# Designing an antibody against 5-carboxymethyl-2-hydroxymuconate Delta-isomerase

The target is a bacterial 5-carboxymethyl-2-hydroxymuconate Delta-isomerase.

Target sequence: MPHCIVEYTDNLGPEVGIRDLLEKVAAKFRDSDGVFPTGGIRVRAIRLTEYVIADGMADDAFVNVTAKIGPGRDPAFKKRFFSELFSVVKEHLQPVFDTRSFALSLYVEEADENGSYKENNIHARLKNRHQQL

Starting antibody Fv, numbered sequentially along each chain: VH: DVQLQESGPSLVKPSQTLSLTCSVTGDSVTSGAWSWIRKFPGNRLEYMGYVHGSGSTGYNPSLKSRISITRDTSKNQYYLDLNSVTTEDTATYYCANLIRFYWGQGTLVTVSA VL: DIVLTQSPATLSVTPGNSVSLSCRASQSIRKSLHWYQQKSHESPRLLIKFASKLASGIPSRFSGSGSGTDFTLSINSVETEDFGMYFCQQSLENPATFGGGTKLEIK

Predicted structure:
Amino acid sequence: MPHCIVEYTDNLGPEVGIRDLLEKVAAKFRDSDGVFPTGGIRVRAIRLTEYVIADGMADDAFVNVTAKIGPGRDPAFKKRFFSELFSVVKEHLQPVFDTRSFALSLYVEEADENGSYKENNIHARLKNRHQQL
Amino acid sequence: DVQLQESGPSLVKPSQTLSLTCSVTGDSVTSGAWSWIRKFPGNRLEYMGYVHGSGSTGYNPSLKSRISITRDTSKNQYYLDLNSVTTEDTATYYCANLIRFYWGQGTLVTVSA
Amino acid sequence: DIVLTQSPATLSVTPGNSVSLSCRASQSIRKSLHWYQQKSHESPRLLIKFASKLASGIPSRFSGSGSGTDFTLSINSVETEDFGMYFCQQSLENPATFGGGTKLEIK
Repeated sequence: MPHCIVEYTDNLGPEVGIRDLLEKVAAKFRDSDGVFPTGGIRVRAIRLTEYVIADGMADDAFVNVTAKIGPGRDPAFKKRFFSELFSVVKEHLQPVFDTRSFALSLYVEEADENGSYKENNIHARLKNRHQQL
Repeated sequence: DVQLQESGPSLVKPSQTLSLTCSVTGDSVTSGAWSWIRKFPGNRLEYMGYVHGSGSTGYNPSLKSRISITRDTSKNQYYLDLNSVTTEDTATYYCANLIRFYWGQGTLVTVSA
Repeated sequence: DIVLTQSPATLSVTPGNSVSLSCRASQSIRKSLHWYQQKSHESPRLLIKFASKLASGIPSRFSGSGSGTDFTLSINSVETEDFGMYFCQQSLENPATFGGGTKLEIK
């Protein structure tokens, strides 16, 4: 199930719209032709208050995105999908690049099946919604 | 060559809703956050809030019960609605982008019976 | 809210002299402090972003310094076009806040 974690430095300010970025990331995962089931999508942010960037001499900023997915997805789909996801994130954060020193990265991690434990009834809630009048 | 232009009434009566439009050219309202700021008589500036291109908002807590900021991506505009105005809301209202540092020219709105 | 306190409220200067304007924040805002000039009947004009970075098209006689809570805008050899209001603005926390302004006027 896709987890997507957006780590960001606290010097970006509120108008960068991190909550808005989370909504765009979640929407991208939902728009995957069913590869990522909606009930498994969990997108979140971590505001970083302690960090050192580069030489520590400037007020640099960064955003790091980590996607954690299950194994077995088609490699060609993954390359295209995560390239598109990176473009969505970069476009949202482009105003930051335009005005200050900033770094953006996206990393994709696949879960080991032997180390994965899950139970999720959100899928059932979504099916019940479809069945209501 | 990004331009922001405020438009709307220059006079509003107490208890009514103040409604302003910002027209944006040279950039898209779908990109980034778009803000309203006002300057009172006596030169005090107050940030009112923003709307992001997705439609999400962040407001000054002092205004949260009265303010609504929205956008229309097809018109490339965003809007301010301030409810239940009093004479204390008399100010010059600016649209702005505080990340890219764009400002409109400002429009004076007087709240008077 | 983060309070920005500007001093002095009014600064009278003879053209050719240098001046410094102060902005103090009620808590650390790191370098998320911006300086604007506003002349009568005009919109704010960005001078300095992120405490010390000169905005595009701004003369080099303007400079900014500071970090944390104490910030300074300096104008080396004031010109007649520099008279007007000066505001600092913080962008670290919601709501964004502005200082009360410093009026720079001819002596």

Every structure here comes from a model, and every effect on binding is predicted from those structures rather than measured.

## Heavy-chain Ser56Tyr

What does a tyrosine do at heavy-chain position 56? The modelled interface deteriorates. Ser56, in CDR-H2, hydrogen-bonds to the target's Asp20, whereas the ring rests against Arg19 and Asp20 without making that bond. In this setting, the added surface apparently does not repay the lost polar contact.

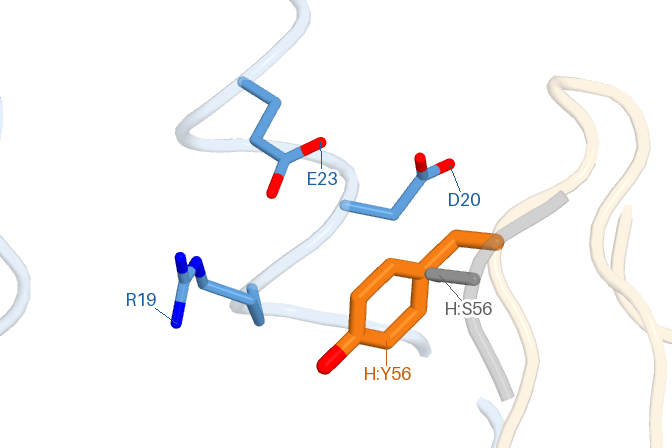
Heavy-chain Ser56Tyr, with the old side chain in gray, the new one in orange, and target Arg19, Asp20 and Glu23 in blue. The close-ups each come from a single predicted structure, whose polar contacts are dashed; the description keeps to bonds found in a majority of the models.

## Light-chain Ser32Tyr + Leu92Phe

How do aromatic rings fare in CDR-L1 and CDR-L3? The pair is computed to be highly unfavorable. Ser32 only grazes the target's Asn11 and Leu92 packs against it, but with both enlarged, the antibody cannot be placed with confidence. Crowding is plausible, though neither mutation can be singled out.

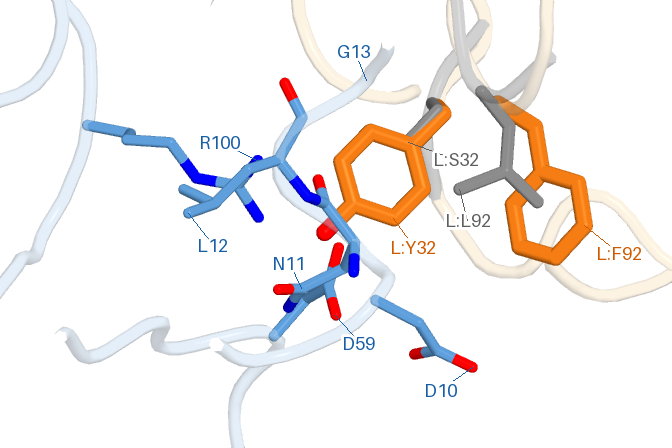
Light-chain Ser32Tyr + Leu92Phe, laid onto the earlier pose near target Asp10, Asn11 and Asp59.

## Light-chain Phe50Asp + Glu93Gly

What follows from an aspartate in CDR-L2 and a glycine in CDR-L3? They are expected to hurt badly, and no reliable binding arrangement emerges. Phe50 lies against the target's Thr99 and Arg100, while Glu93 hardly reaches Pro14. Losing the ring's broad surface may be responsible, but glycine could also loosen its loop.

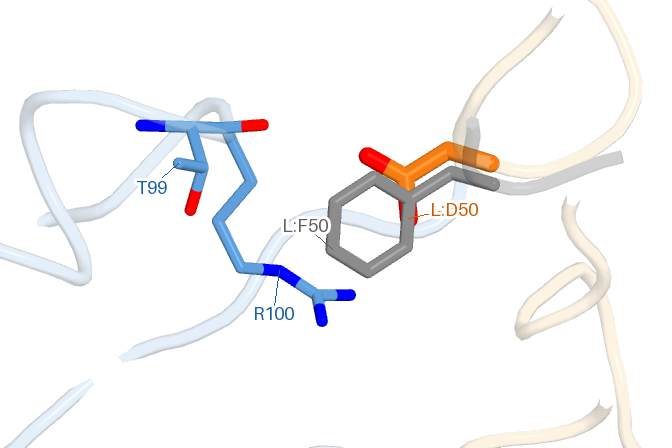
Light-chain Phe50Asp beside target Thr99 and Arg100.

## Heavy-chain His52Arg + light-chain Lys31His

What happens with arginine in CDR-H2 and histidine in CDR-L1? The modelled interface improves. Heavy-chain His52 hydrogen-bonds to and packs against the target's Asp20. The longer, positively charged Arg52 forms a salt bridge there, lies against Gly17, and hydrogen-bonds to the target's His92 and the backbone of Glu15 and Val16. These contacts seem to outweigh the nearby positive charge of target Lys24.

Light-chain His31 touches the target's Asp59 just as lysine does. Arginine is therefore the likelier contributor, though it is not tested alone. This candidate becomes the current lead.

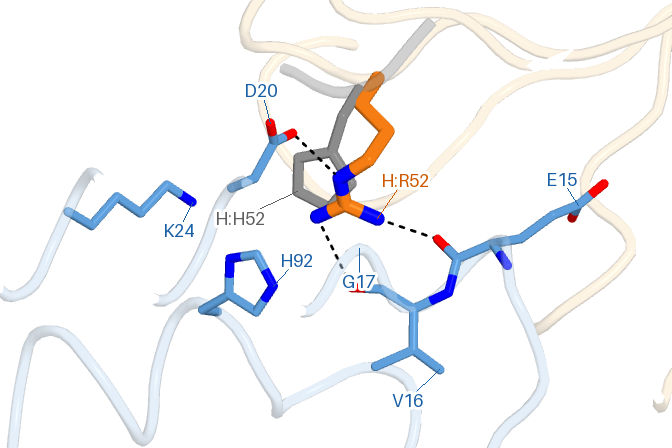
Heavy-chain His52Arg among target Glu15, Val16, Gly17, Asp20, Lys24 and His92.

## Heavy-chain Gly32Asp + Tyr50Ser

How does the current lead take an aspartate in CDR-H1 and a serine in CDR-H2? Its modelled interface deteriorates sharply. Position 32 barely meets the target's Pro95 either way. Ser50 hydrogen-bonds to target Glu15 in place of the tyrosine's packing, but heavy-chain Ala33 and Tyr47 stop packing on that glutamate, and Arg52 loses its bond to the Glu15 backbone. A new hydrogen bond seems a poor trade for a snug enclosure, although Asp32 may share the blame.

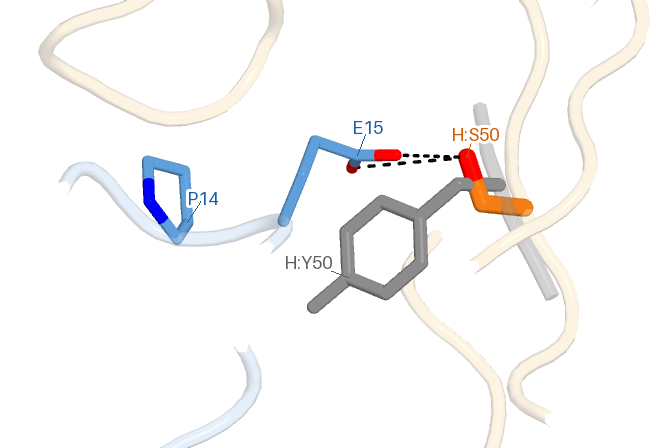
Heavy-chain Tyr50Ser next to target Pro14 and Glu15.

## Heavy-chain Arg52Asp + Ser56Val

What if CDR-H2 carries an aspartate and a valine? The combination is computed to be strongly unfavorable. Asp52 gives up arginine's salt bridge and hydrogen bonds and sets a negative charge beside the target's Asp20. Val56 cannot hydrogen-bond to Asp20 as serine does, and only brushes Arg19. Heavy-chain Ser54 gains contact with Asp20, but repulsion and lost bonds probably dominate.

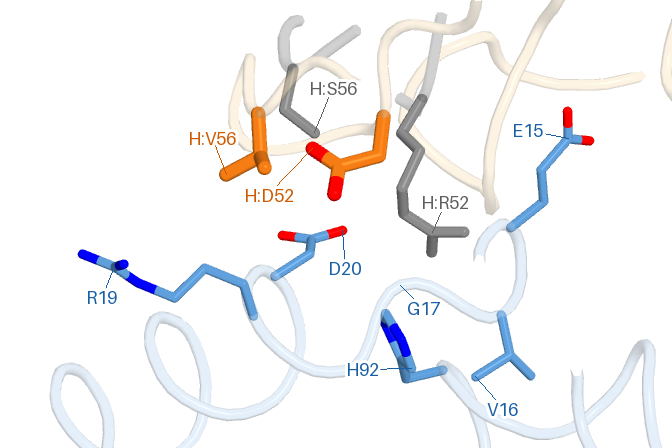
Heavy-chain Arg52Asp + Ser56Val near target Glu15, Arg19, Asp20 and His92.

## Light-chain Leu92Asn

How does a small polar side chain do at this CDR-L3 position? It is expected to hurt considerably. Leucine's packing on target Asn11 gives way to faint contact with Gly13 and Pro14. Light-chain Arg30 also loses its hydrogen bond to the target's Tyr51 and ends up near the like-charged Arg47. Asparagine seems to supply nothing in return.

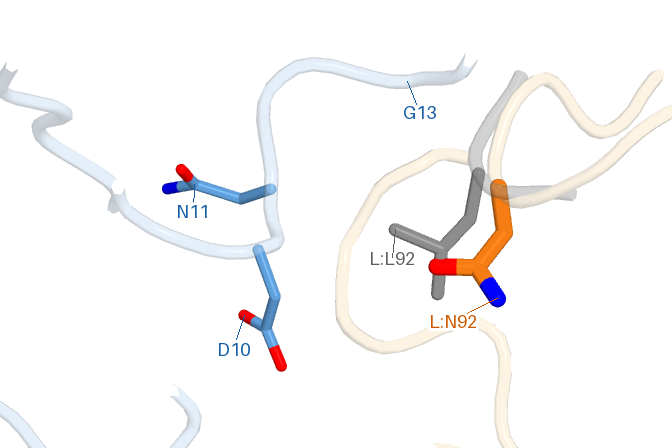
Light-chain Leu92Asn with target Asp10, Asn11 and Gly13.

## Heavy-chain Phe101Asn

And what does asparagine do in CDR-H3? The modelled interface deteriorates. Phe101 packs against the target's Thr99, while Asn101 makes no lasting contact. Neighboring heavy-chain Arg100 lets go of target Pro95 and Asp98, and light-chain Lys49 loses its bond to the Thr99 backbone. Light-chain His31 and Phe50 pick up contacts, yet the losses suggest that the ring helps hold this patch together.

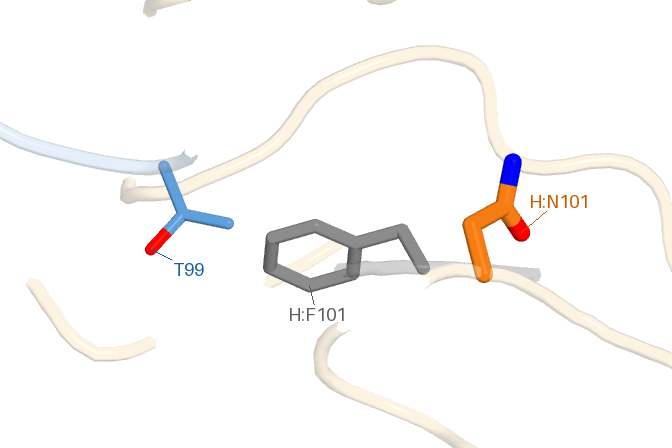
Heavy-chain Phe101Asn beside target Thr99.

## Heavy-chain Arg52Tyr + light-chain Glu93Met

What comes of tyrosine in CDR-H2 and methionine in CDR-L3? The pair is computed to be unfavorable. Tyr52 keeps hydrogen bonds to the target's His92 and Val16 backbone and packs broadly, but lacks the Asp20 salt bridge and the bond to the Glu15 backbone. Met93, like glutamate, scarcely touches target Pro14, and light-chain Lys49 loses its bond to Thr99. The result fits a preference for positive charge at position 52 without isolating it.

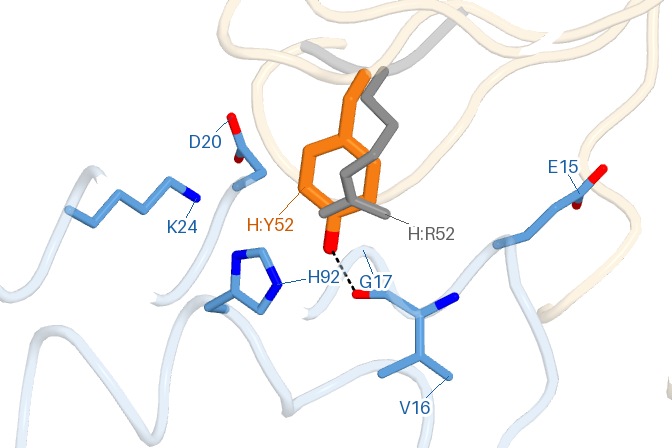
Heavy-chain Arg52Tyr among target Glu15, Val16, Gly17, Asp20, Lys24 and His92.

## Light-chain Leu92His

Does histidine at light-chain position 92 make a difference? The modelled interface is essentially unchanged. The ring abandons leucine's packing on target Asn11 and just skims Asp10, Gly13, Pro14 and Arg47. Light-chain Arg30 trades its bond to Tyr51 for packing on Asp10. That may offset the loss, but the contacts do not fully explain why histidine fares so much better than asparagine. Leucine stays.

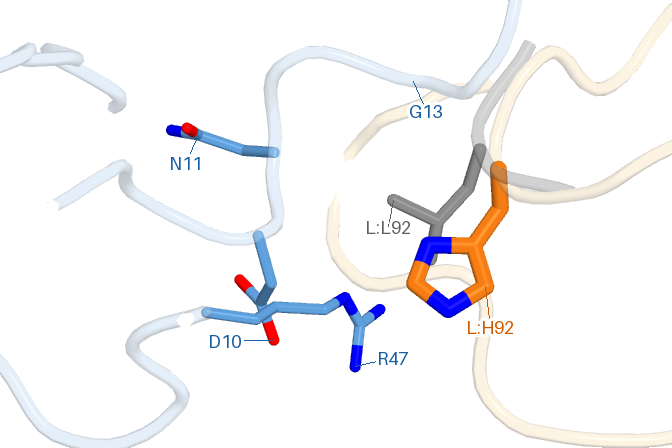
Light-chain Leu92His with target Asp10, Asn11, Gly13 and Arg47.

## Light-chain Leu92Lys

What about lysine at the same position? It is expected to help. In place of leucine's contact with target Asn11, Lys92 packs on Asp10 and forms a salt bridge with it. The target's Arg47 is a like charge close by, but it now pairs with light-chain Glu93. Light-chain Arg30 switches its hydrogen bond from Tyr51 to the Thr49 backbone, and Phe50 gains packing on Thr99.

The Tyr51 bond is lost with asparagine, histidine and lysine alike, so the new charge pairs better explain the gain. Lys92 joins the current lead.

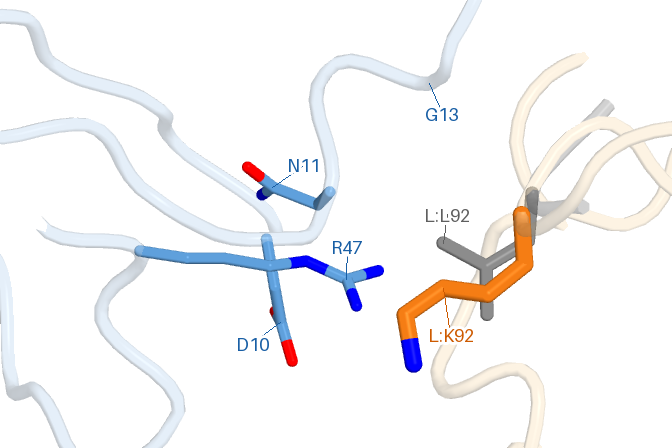
Light-chain Leu92Lys with target Asp10, Asn11, Gly13 and Arg47.

## Heavy-chain Ser35Pro

What is the effect of proline at the end of CDR-H1? The modelled interface deteriorates severely. Ser35 hydrogen-bonds to the target's Glu15, and proline has no donor to offer. Heavy-chain Tyr50 also stops packing on Glu15, while Arg52 exchanges its backbone bond to Val16 for one to Pro14. Proline probably both removes a partner for the glutamate and distorts the surrounding site.

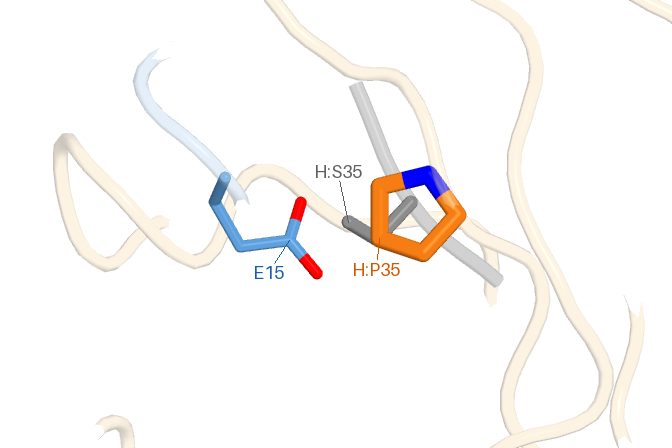
Heavy-chain Ser35Pro beside target Glu15.

## Heavy-chain Val29Ile + Ser56Tyr

How does Tyr56 fare in the current lead, paired with isoleucine in CDR-H1? Together they are computed to be favorable. Position 29 has no steady contact with the target in either form. Tyr56 again packs on target Arg19 and Asp20, but the serine it replaces now only grazes Asp20, so there is no hydrogen bond to sacrifice. Heavy-chain Tyr50 gains a bond to the Pro14 backbone, while Arg52 loses packing on Gly17 and light-chain Phe50 on Thr99.

The cheaper trade could explain the contrast with the first candidate, as could an indirect effect of Ile29. Both mutations are carried forward.

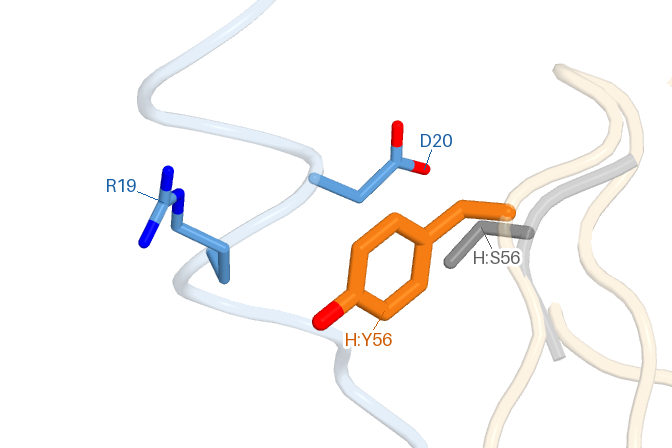
Heavy-chain Ser56Tyr with target Arg19 and Asp20.

## Heavy-chain Ala33His + Ile99Arg

What do histidine in CDR-H1 and arginine in CDR-H3 bring? They are expected to hurt greatly, leaving the complex without a dependable pose. Ala33 packs on the target's Glu15, and Ile99 on Glu15, Val16 and Pro95. Although arginine could in principle pair with glutamate, these larger polar side chains probably overfill a close-fitting site. Their separate effects are unknown.

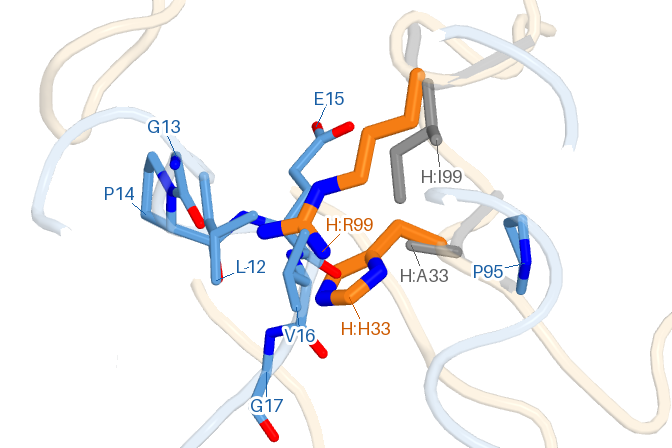
Heavy-chain Ala33His + Ile99Arg, laid onto the earlier pose near target Glu15, Val16 and Pro95.

## Heavy-chain Thr30Ser + Arg100Trp

What changes with serine in CDR-H1 and tryptophan in CDR-H3? The pair is computed to be about neutral. Position 30 makes no steady target contact before or after. Trp100 packs on target Pro95 as arginine does and replaces the Asp98 salt bridge with a hydrogen bond, suggesting that a charge is not essential here. Neither mutation is kept.

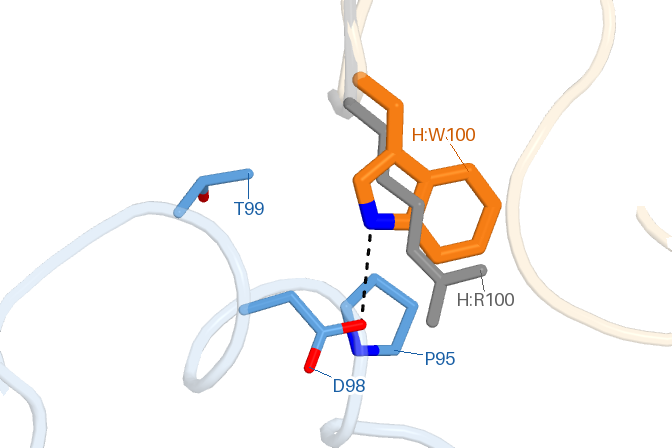
Heavy-chain Arg100Trp with target Pro95, Asp98 and Thr99.

## What this target wants from a binder

The best design combines heavy-chain Val29Ile + His52Arg + Ser56Tyr with light-chain Lys31His + Leu92Lys. Its interface is confidently modelled and predicted to be far better than the starting one.

Final sequence: VH: DVQLQESGPSLVKPSQTLSLTCSVTGDSITSGAWSWIRKFPGNRLEYMGYVRGSGYTGYNPSLKSRISITRDTSKNQYYLDLNSVTTEDTATYYCANLIRFYWGQGTLVTVSA VL: DIVLTQSPATLSVTPGNSVSLSCRASQSIRHSLHWYQQKSHESPRLLIKFASKLASGIPSRFSGSGSGTDFTLSINSVETEDFGMYFCQQSKENPATFGGGTKLEIK

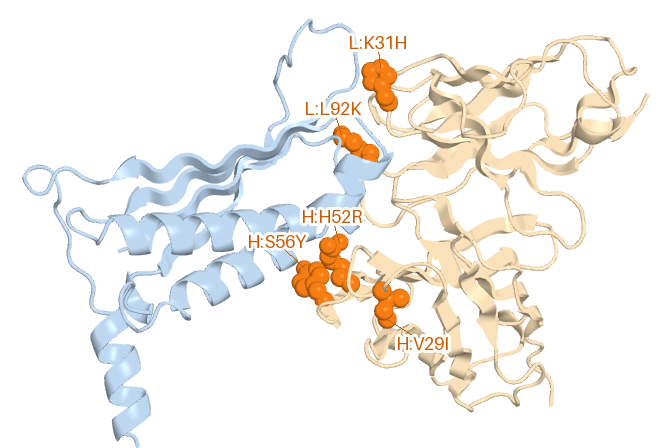
The final complex, with the target in pale blue, the antibody in pale orange, and side chains that differ from the start as orange spheres.

The predictions favor a close-fitting site around the target's Glu15, with hydrogen bonds from heavy-chain Ser35 and Tyr47 and packing from small Ala33, aromatic Tyr50 and hydrophobic Ile99. They also favor long, positive side chains facing the target's aspartates: heavy-chain Arg52 at Asp20, and light-chain Lys92 and Arg30 at Asp10, with Glu93 balancing target Arg47.

Near the target's Thr99 and Arg100, the models favor keeping the rings of heavy-chain Phe101 and light-chain Phe50. Heavy-chain position 100 appears to accept either arginine or tryptophan, each able to cover Pro95 and bond to Asp98. Tyrosine at heavy-chain position 56 is favored only in the later design, alongside Ile29.

The predictions argue against proline or extra bulk around Glu15, negative charge facing Asp20, paired aromatic rings near Asn11, and small polar replacements for side chains that already pack well.